# Designing a minibinder for a FabZ family dehydratase

How can a small protein cover greasy side chains without leaving the polar groups among them short of partners? That is the problem at this site on a FabZ family 3-hydroxyacyl-ACP dehydratase from Actinomycetes, where helices, strands and loops present a mix of nonpolar, charged and backbone groups. All structures and binding effects here are computed, and none is measured.

Target sequence: MTGFPSSPVEVVERSGVTAVARVRVAADDPVFAGHFPGLPVLPGVAVVEFAHRAAVATAPGPRRLAAIESSRFLRPTFPGTTLTVHLTWDDARCAAVVSDADGVVARIKLRYEEP

Starting binder, 90 residues: GYILDIDGDEIDVDIYEEDDEVYVDVDGEPYPLKPFSLAGRGVYFVRIRLPNPDDGEPVLVELWVIPPDPNDPQPIVASYDDANVTVRKR

Backbone model:
Amino acid sequence: MTGFPSSPVEVVERSGVTAVARVRVAADDPVFAGHFPGLPVLPGVAVVEFAHRAAVATAPGPRRLAAIESSRFLRPTFPGTTLTVHLTWDDARCAAVVSDADGVVARIKLRYEEP
Amino acid sequence: GYILDIDGDEIDVDIYEEDDEVYVDVDGEPYPLKPFSLAGRGVYFVRIRLPNPDDGEPVLVELWVIPPDPNDPQPIVASYDDANVTVRKR
């Protein structure tokens, strides 16, 4: 599927209910092979996918995404950018603040359920 | 159908399927949606430039259609203006 990002998400830090993950968005990531003519910007759904992968990697046990409760995108992400995902877990909910070197890119709230 | 609200400006949105393709009609203009895999589930999305009458700058809107209800999209503001963008059922 051309709309599936392959850039790996790496957990950098975990402490209590918080965690930090990082992803370098590869310029050749298949996510950019889709139909985005004249707009070489990482799609919002891909930012959410990265946040979801980071959330699952830092969850205390298995989790299945039940809902995207909110998402807000503040700045574009271009190929080659390194994103940092700051995660805060509250029971079934995970808040993700996604940033690059220049500041916050996105704020995402995810709700999970046990599989 | 749906209403897309950009800072109080309401736009009619309808989502439909034709020949195994998913489309969104935004104020009479059809746009094909692209497939994406989100959390292991197939979703569809599109990025659309729409006018913002308050300042004349186009707003980039990303609309999602997430099964099992392809007629209940979740909006994303993919624009880097401060416009408030929401979607609701009509």

Each candidate mutates the running best, initially the starting binder, and is compared with it. Mutations always refer to the binder and are carried forward only if the candidate improves on the running best.

## The strands facing the target's helix and loops

Is the binder improved by the strand mutations F36->L and R49->Q?

Prediction: It appears not; binding worsens. Binder F36 lies against target G3, P5, V45, A46 and E49, whereas leucine reaches only G3 and V45. Binder S37 also loses its backbone hydrogen bond to target G3. Since binder R49 only grazes the target, the missing ring is the likelier cause.

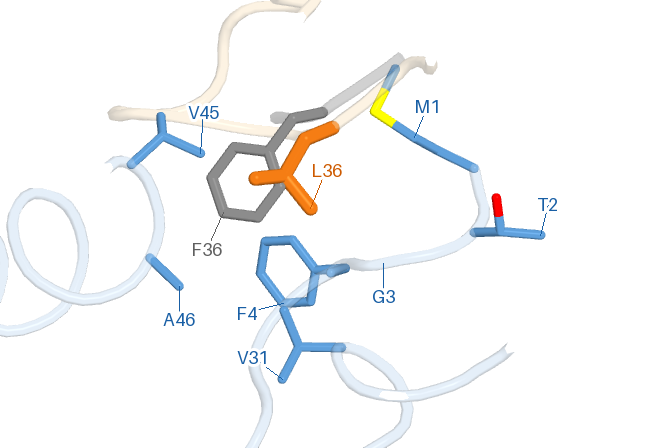
F36->L near target G3, V45 and A46, with the old side chain gray, the new one orange and target residues blue. Here and below, any dashes link polar atoms that lie close in one sampled model; the description keeps to bonds found in a majority of the models.

Assess whether the loop mutations A39->V and A83->I damage binding.

Prediction: They do; binding suffers greatly, and no reliable complex emerges. Binder A39 nestles against target H52 and L65, with its backbone hydrogen-bonded to target E49. A branched valine may not fit there. Binder A83 has no lasting contact, although its mutation cannot be cleared.

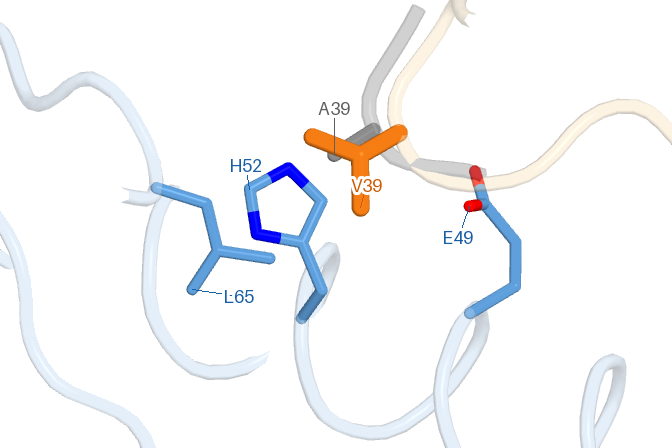
A39->V beside target E49, H52 and L65.

Are the strand mutations F45->L and S79->W likely to harm binding?

Prediction: No, they are likely neutral. At binder position 45, leucine keeps target V45 but gives up target F36 and P43. Tryptophan covers target F73, R75 and P76, where serine only brushes F73. The gain and loss may cancel.

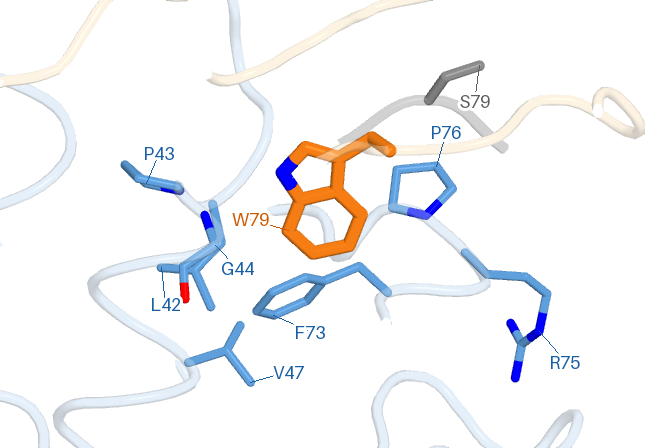
S79->W near target F73, R75 and P76.

Do the strand mutations F45->Y and E62->I improve the binder?

Prediction: Apparently not; binding weakens. Binder E62 hydrogen-bonds to the backbone of target G44 and V45, at the start of a helix, where exposed amides suit a carboxylate. Isoleucine cannot accept those bonds and hardly reaches either residue, which plausibly explains the loss. The tyrosine keeps only target V45, so it may contribute too.

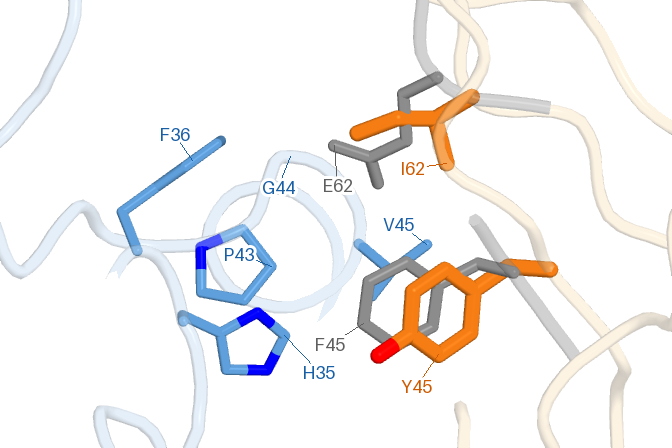
F45->Y and E62->I near target F36, P43, G44 and V45.

Assess whether the strand mutations V26->I and R49->L damage binding.

Prediction: They don't; binding is stable. Neither new side chain holds a contact with the target, and binder R49 had only a glancing one with target L39. These positions seem peripheral.

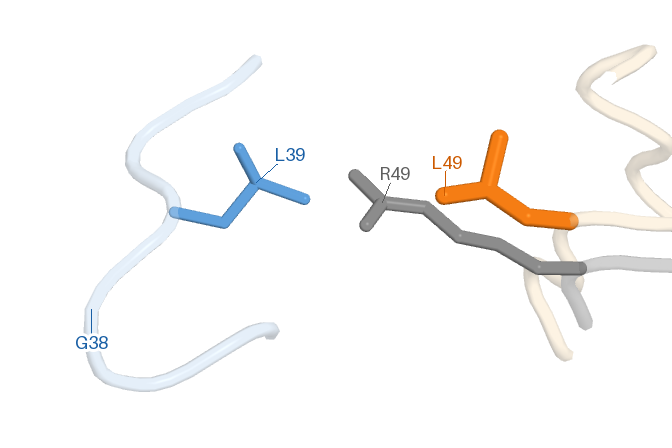
R49->L near target G38 and L39.

Are F45->L and R47->L, neighbors on one strand, likely to be harmful?

Prediction: No, likely neutral. Binder L45 settles on target H35 and F36, leaving P43 and V45. Binder L47 retains target F36 but loses the arginine's packing and backbone hydrogen bond at target V41. This loop apparently accepts smaller nonpolar partners.

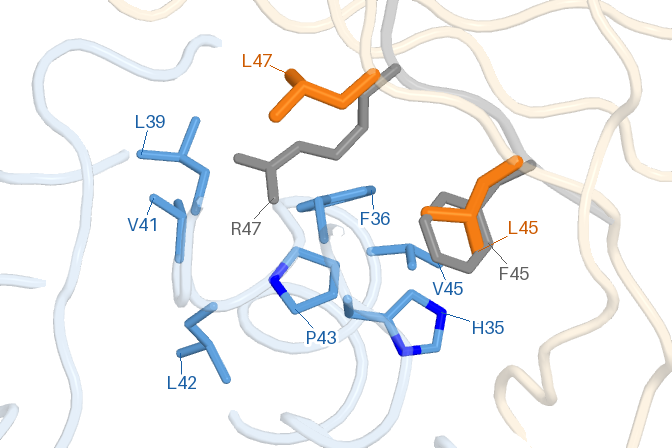
F45->L and R47->L near target H35, F36, V41 and P43.

Is the binder improved by the adjacent strand mutations P35->M and F36->Y?

Prediction: It appears not; binding worsens sharply, with no dependable placement on the target. Binder P35 rests on target M1 and restricts the backbone beside binder F36. Removing that restraint or pushing a hydroxyl into the ring's largely nonpolar seat could each be responsible.

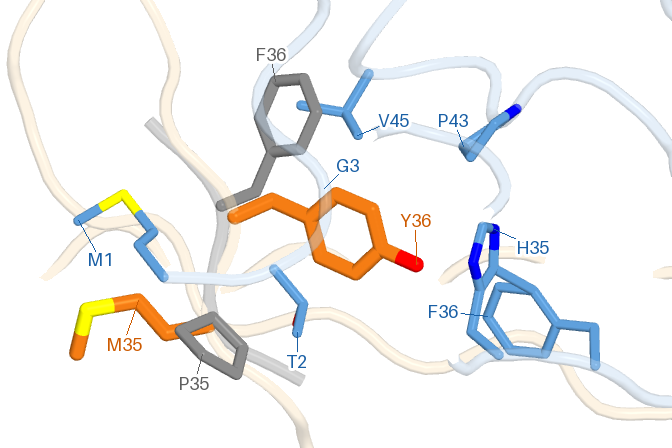
P35->M and F36->Y near target M1, G3 and V45.

## The target strand around L65 and its surroundings

Assess whether R41->Y, in a strand, and P68->F, in a loop, damage binding.

Prediction: They don't; binding improves, and this candidate becomes the running best. Binder R41 only skims target L65, but tyrosine lies against it and hydrogen-bonds to its backbone. Phenylalanine covers target L65, A66, A67 and I68, where proline had no stable contact. Covering this nonpolar stretch seems to outweigh the hydrogen bonds lost from binder S37 and R47, though the credit cannot be divided between the mutations.

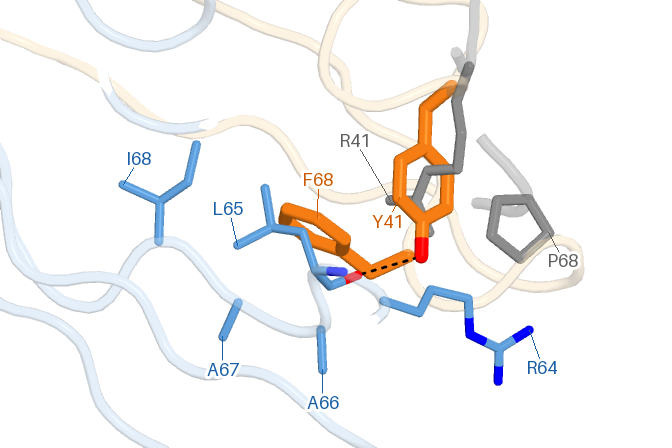
R41->Y and P68->F along target R64 to I68, with the old binder laid onto the new pose.

Are L38->R and A39->F, where a strand meets a loop, likely to be harmful?

Prediction: Yes, likely very harmful; the binder has no trustworthy pose. Binder L38 sits on target V45, V48 and E49. Arginine might pair with that glutamate, but it would bring charge against the valines. Phenylalanine probably overfills the space binder A39 occupies by target H52 and L65.

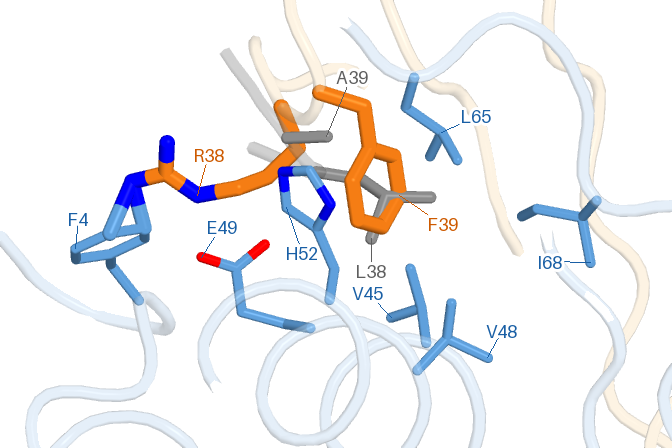
L38->R and A39->F near target V48, E49, H52 and L65.

Do R47->E and F68->Y improve the binder?

Prediction: It appears not; binding worsens. Glutamate keeps target F36 and adds a hydrogen bond to target H35. Tyrosine, however, loses the phenylalanine's hold on target L65 to I68 and only grazes I68. Its hydroxyl may suit that surface poorly, although the charge reversal could also matter.

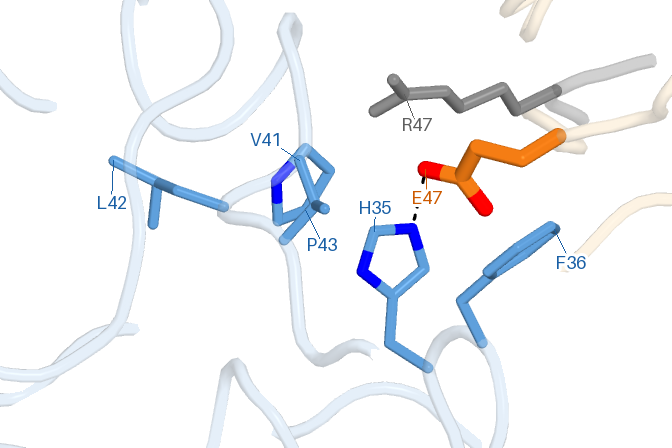
R47->E near target H35 and F36.

Assess whether E62->H and the loop mutation Y80->L damage binding.

Prediction: They do, severely. Histidine loses the glutamate's hydrogen bonds to the backbone of target G44 and V45. Leucine loses the tyrosine's bond to target G44 and scarcely reaches target F73. Together they probably leave the start of the helix without good polar partners.

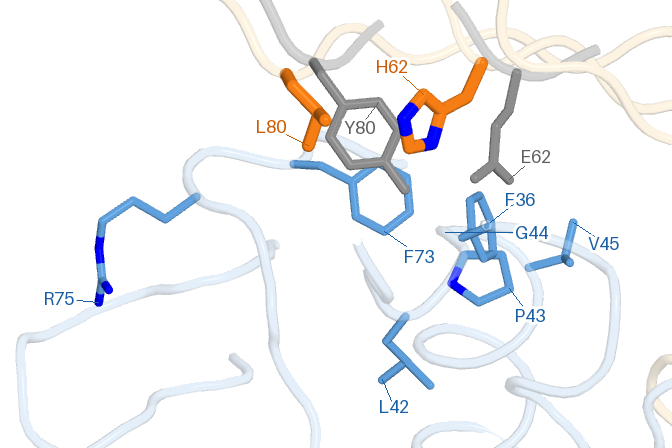
E62->H and Y80->L near target G44, V45 and F73.

Are R47->D and F68->L likely to be harmful?

Prediction: Yes, likely harmful. Aspartate stays on target F36 and hydrogen-bonds to target H35. Leucine covers target L65 to A67 but misses I68, and binder Y41 stops packing against L65. Thinner coverage is a reasonable explanation, but an acid at binder position 47 again accompanies the loss.

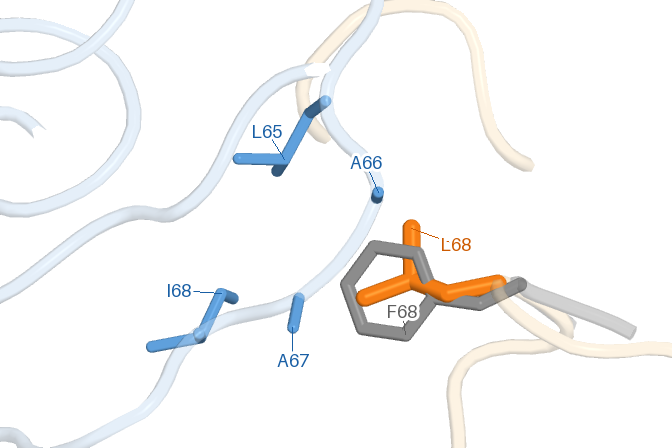
F68->L along target L65, A66, A67 and I68.

Is the binder improved by Y41->N and R49->A?

Prediction: It appears not; binding weakens. Asparagine keeps neither the tyrosine's packing nor its backbone hydrogen bond at target L65. Binder position 49 is out of contact before and after, which points to the tyrosine as the important loss.

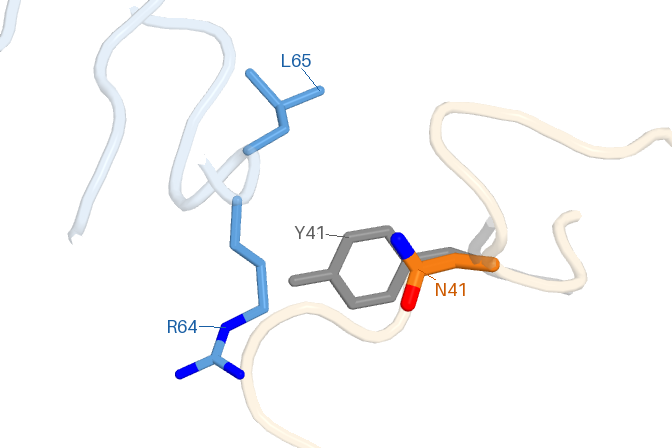
Y41->N near target R64 and L65.

## Around target G44 and F73

Assess whether the strand mutations F45->Y and A78->Y damage binding.

Prediction: They don't; binding improves, and both are carried into the running best. Binder Y45 keeps target P43 and V45 and trades H35 for F36. Binder A78 touches target F73, while Y78 also lies against target G44 and takes over the backbone hydrogen bond there from binder Y80. Binder R47 and Q74 gain bonds to the backbones of target V41 and I68, respectively. Y78 plausibly helps by combining packing with a polar contact, but it is not tested alone.

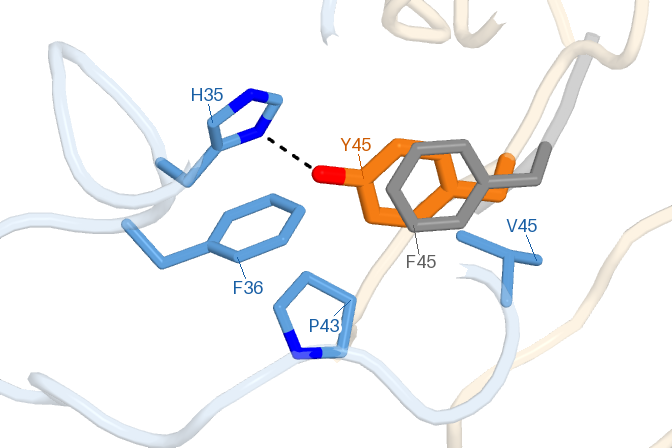
F45->Y near target H35, F36, P43 and V45.

Are the strand mutations R47->L and W64->L likely to be harmful?

Prediction: Yes, likely harmful. Binder W64 spans target V45, V48 and I68, while leucine reaches only V45. Binder Q74 and Y78 lose their hydrogen bonds too. L47 still packs against target F36 and V41, without the arginine's hydrogen bond, and was tolerated earlier, so suspicion falls on losing the broad indole ring.

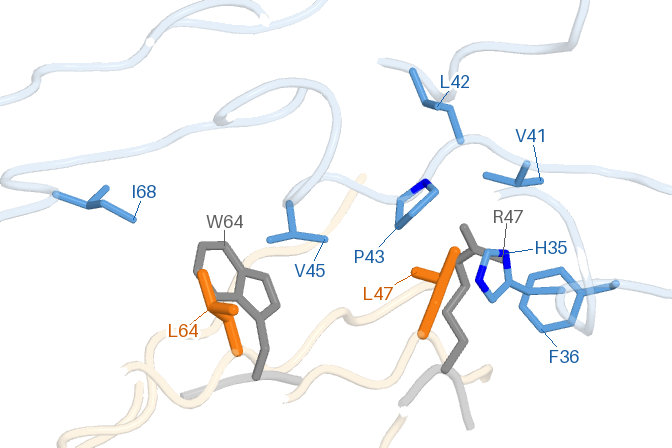
R47->L and W64->L near target F36, V41, V45 and I68.

Do I76->L, in a strand, and Y80->F improve the binder?

Prediction: Apparently not; binding is much worse. Leucine touches target I68 just as isoleucine does. Phenylalanine keeps target F73, R75 and P76, but loses L74 and the tyrosine's hydrogen bond to the R75 backbone. Binder Q74 also loses its bond to target I68. The missing hydroxyl may matter, though the contacts do not fully explain so large a drop.

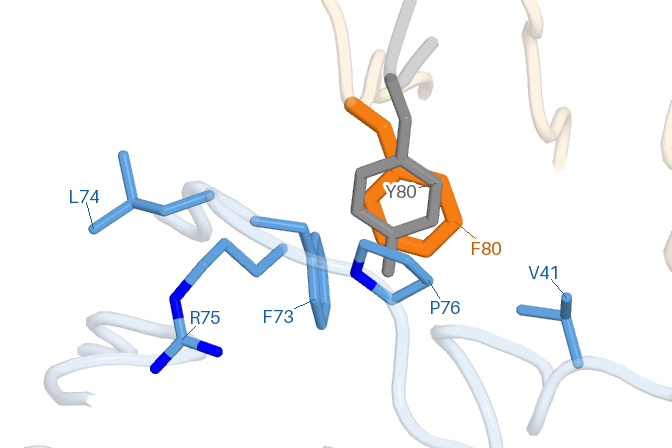
Y80->F near target F73, L74, R75 and P76.

Assess whether the loop mutations Y80->F and D82->E damage binding.

Prediction: They do; binding suffers. Binder F80 now rests on target G44 and F73, away from L74 to P76. Neither acid at binder position 82 has a lasting contact, which strengthens the inference that the tyrosine's hydroxyl helps hold the ring against the target loop.

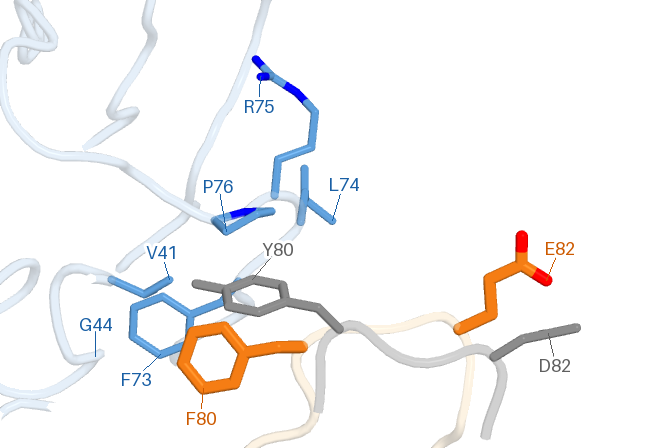
Y80->F and D82->E near target G44, F73 and R75.

Are the strand mutation S37->I and Y80->F likely to be harmful?

Prediction: Yes, likely very harmful. Isoleucine still touches target F4, but the backbone hydrogen bond that binder S37 makes with target G3 disappears. Binder F80 retains only target F73. Weakening separate parts of the interface at once may account for the size of the loss.

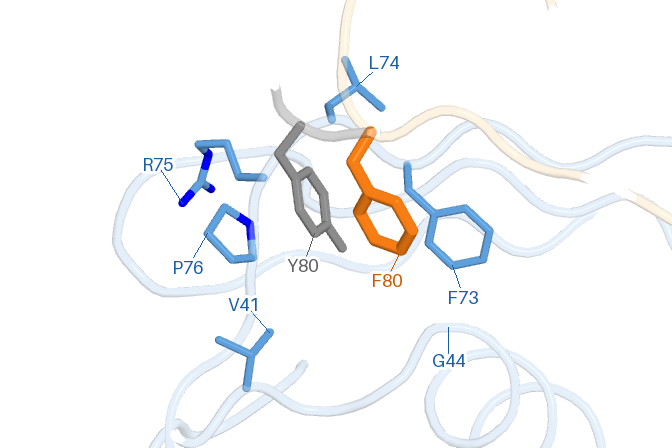
Y80->F near target F73, L74, R75 and P76.

Is the binder improved by the strand mutations K34->M and W64->L?

Prediction: It appears not; binding worsens. Methionine touches target H35 but cannot replace the lysine's hydrogen bond to the backbone of target G34. Binder L64 again abandons target V48 and I68, and binder Q74 and Y78 again lose their bonds. The repetition suggests that tryptophan also supports neighboring contacts.

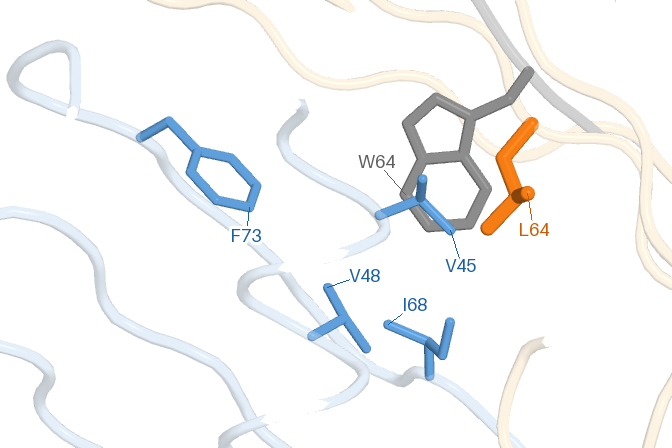
W64->L near target V45, V48 and I68.

## The whole interface

The best design carries R41->Y, F45->Y, P68->F and A78->Y. It is predicted to bind far better than the starting binder, and its interface is modelled with confidence.

Final binder: GYILDIDGDEIDVDIYEEDDEVYVDVDGEPYPLKPFSLAGYGVYYVRIRLPNPDDGEPVLVELWVIPFDPNDPQPIVYSYDDANVTVRKR

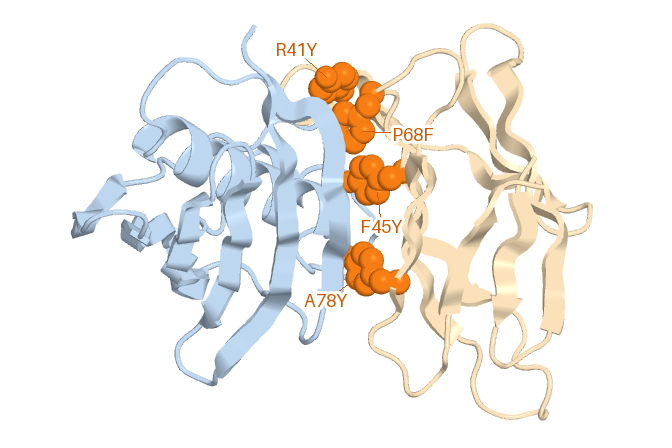
The final complex, with the target pale blue, the binder pale orange and the side chains that differ from the start shown as orange spheres.

Because mutations come in pairs, preferences at single positions remain inferences. The predictions favor broad rings over the target's nonpolar surfaces: binder F36 by target P5, V45 and A46, binder W64 across target V45, V48 and I68, and binder F68 along target L65 to I68. Between these, they favor a nonpolar L38 and a small A39 in the binder.

Where target backbone is exposed, they favor hydrogen-bonding partners: binder E62 at target G44 and V45, and binder tyrosines 41, 78 and 80 at target L65, G44 and R75, respectively. Binder positions 45 and 47 appear more tolerant, and 26 and 49 peripheral.

The predictions argue against enlarging binder A39, putting charge at 38, replacing E62, shrinking the rings at 36, 41, 64 or 68, adding a hydroxyl at 36 or 68, and removing the hydroxyl at 80.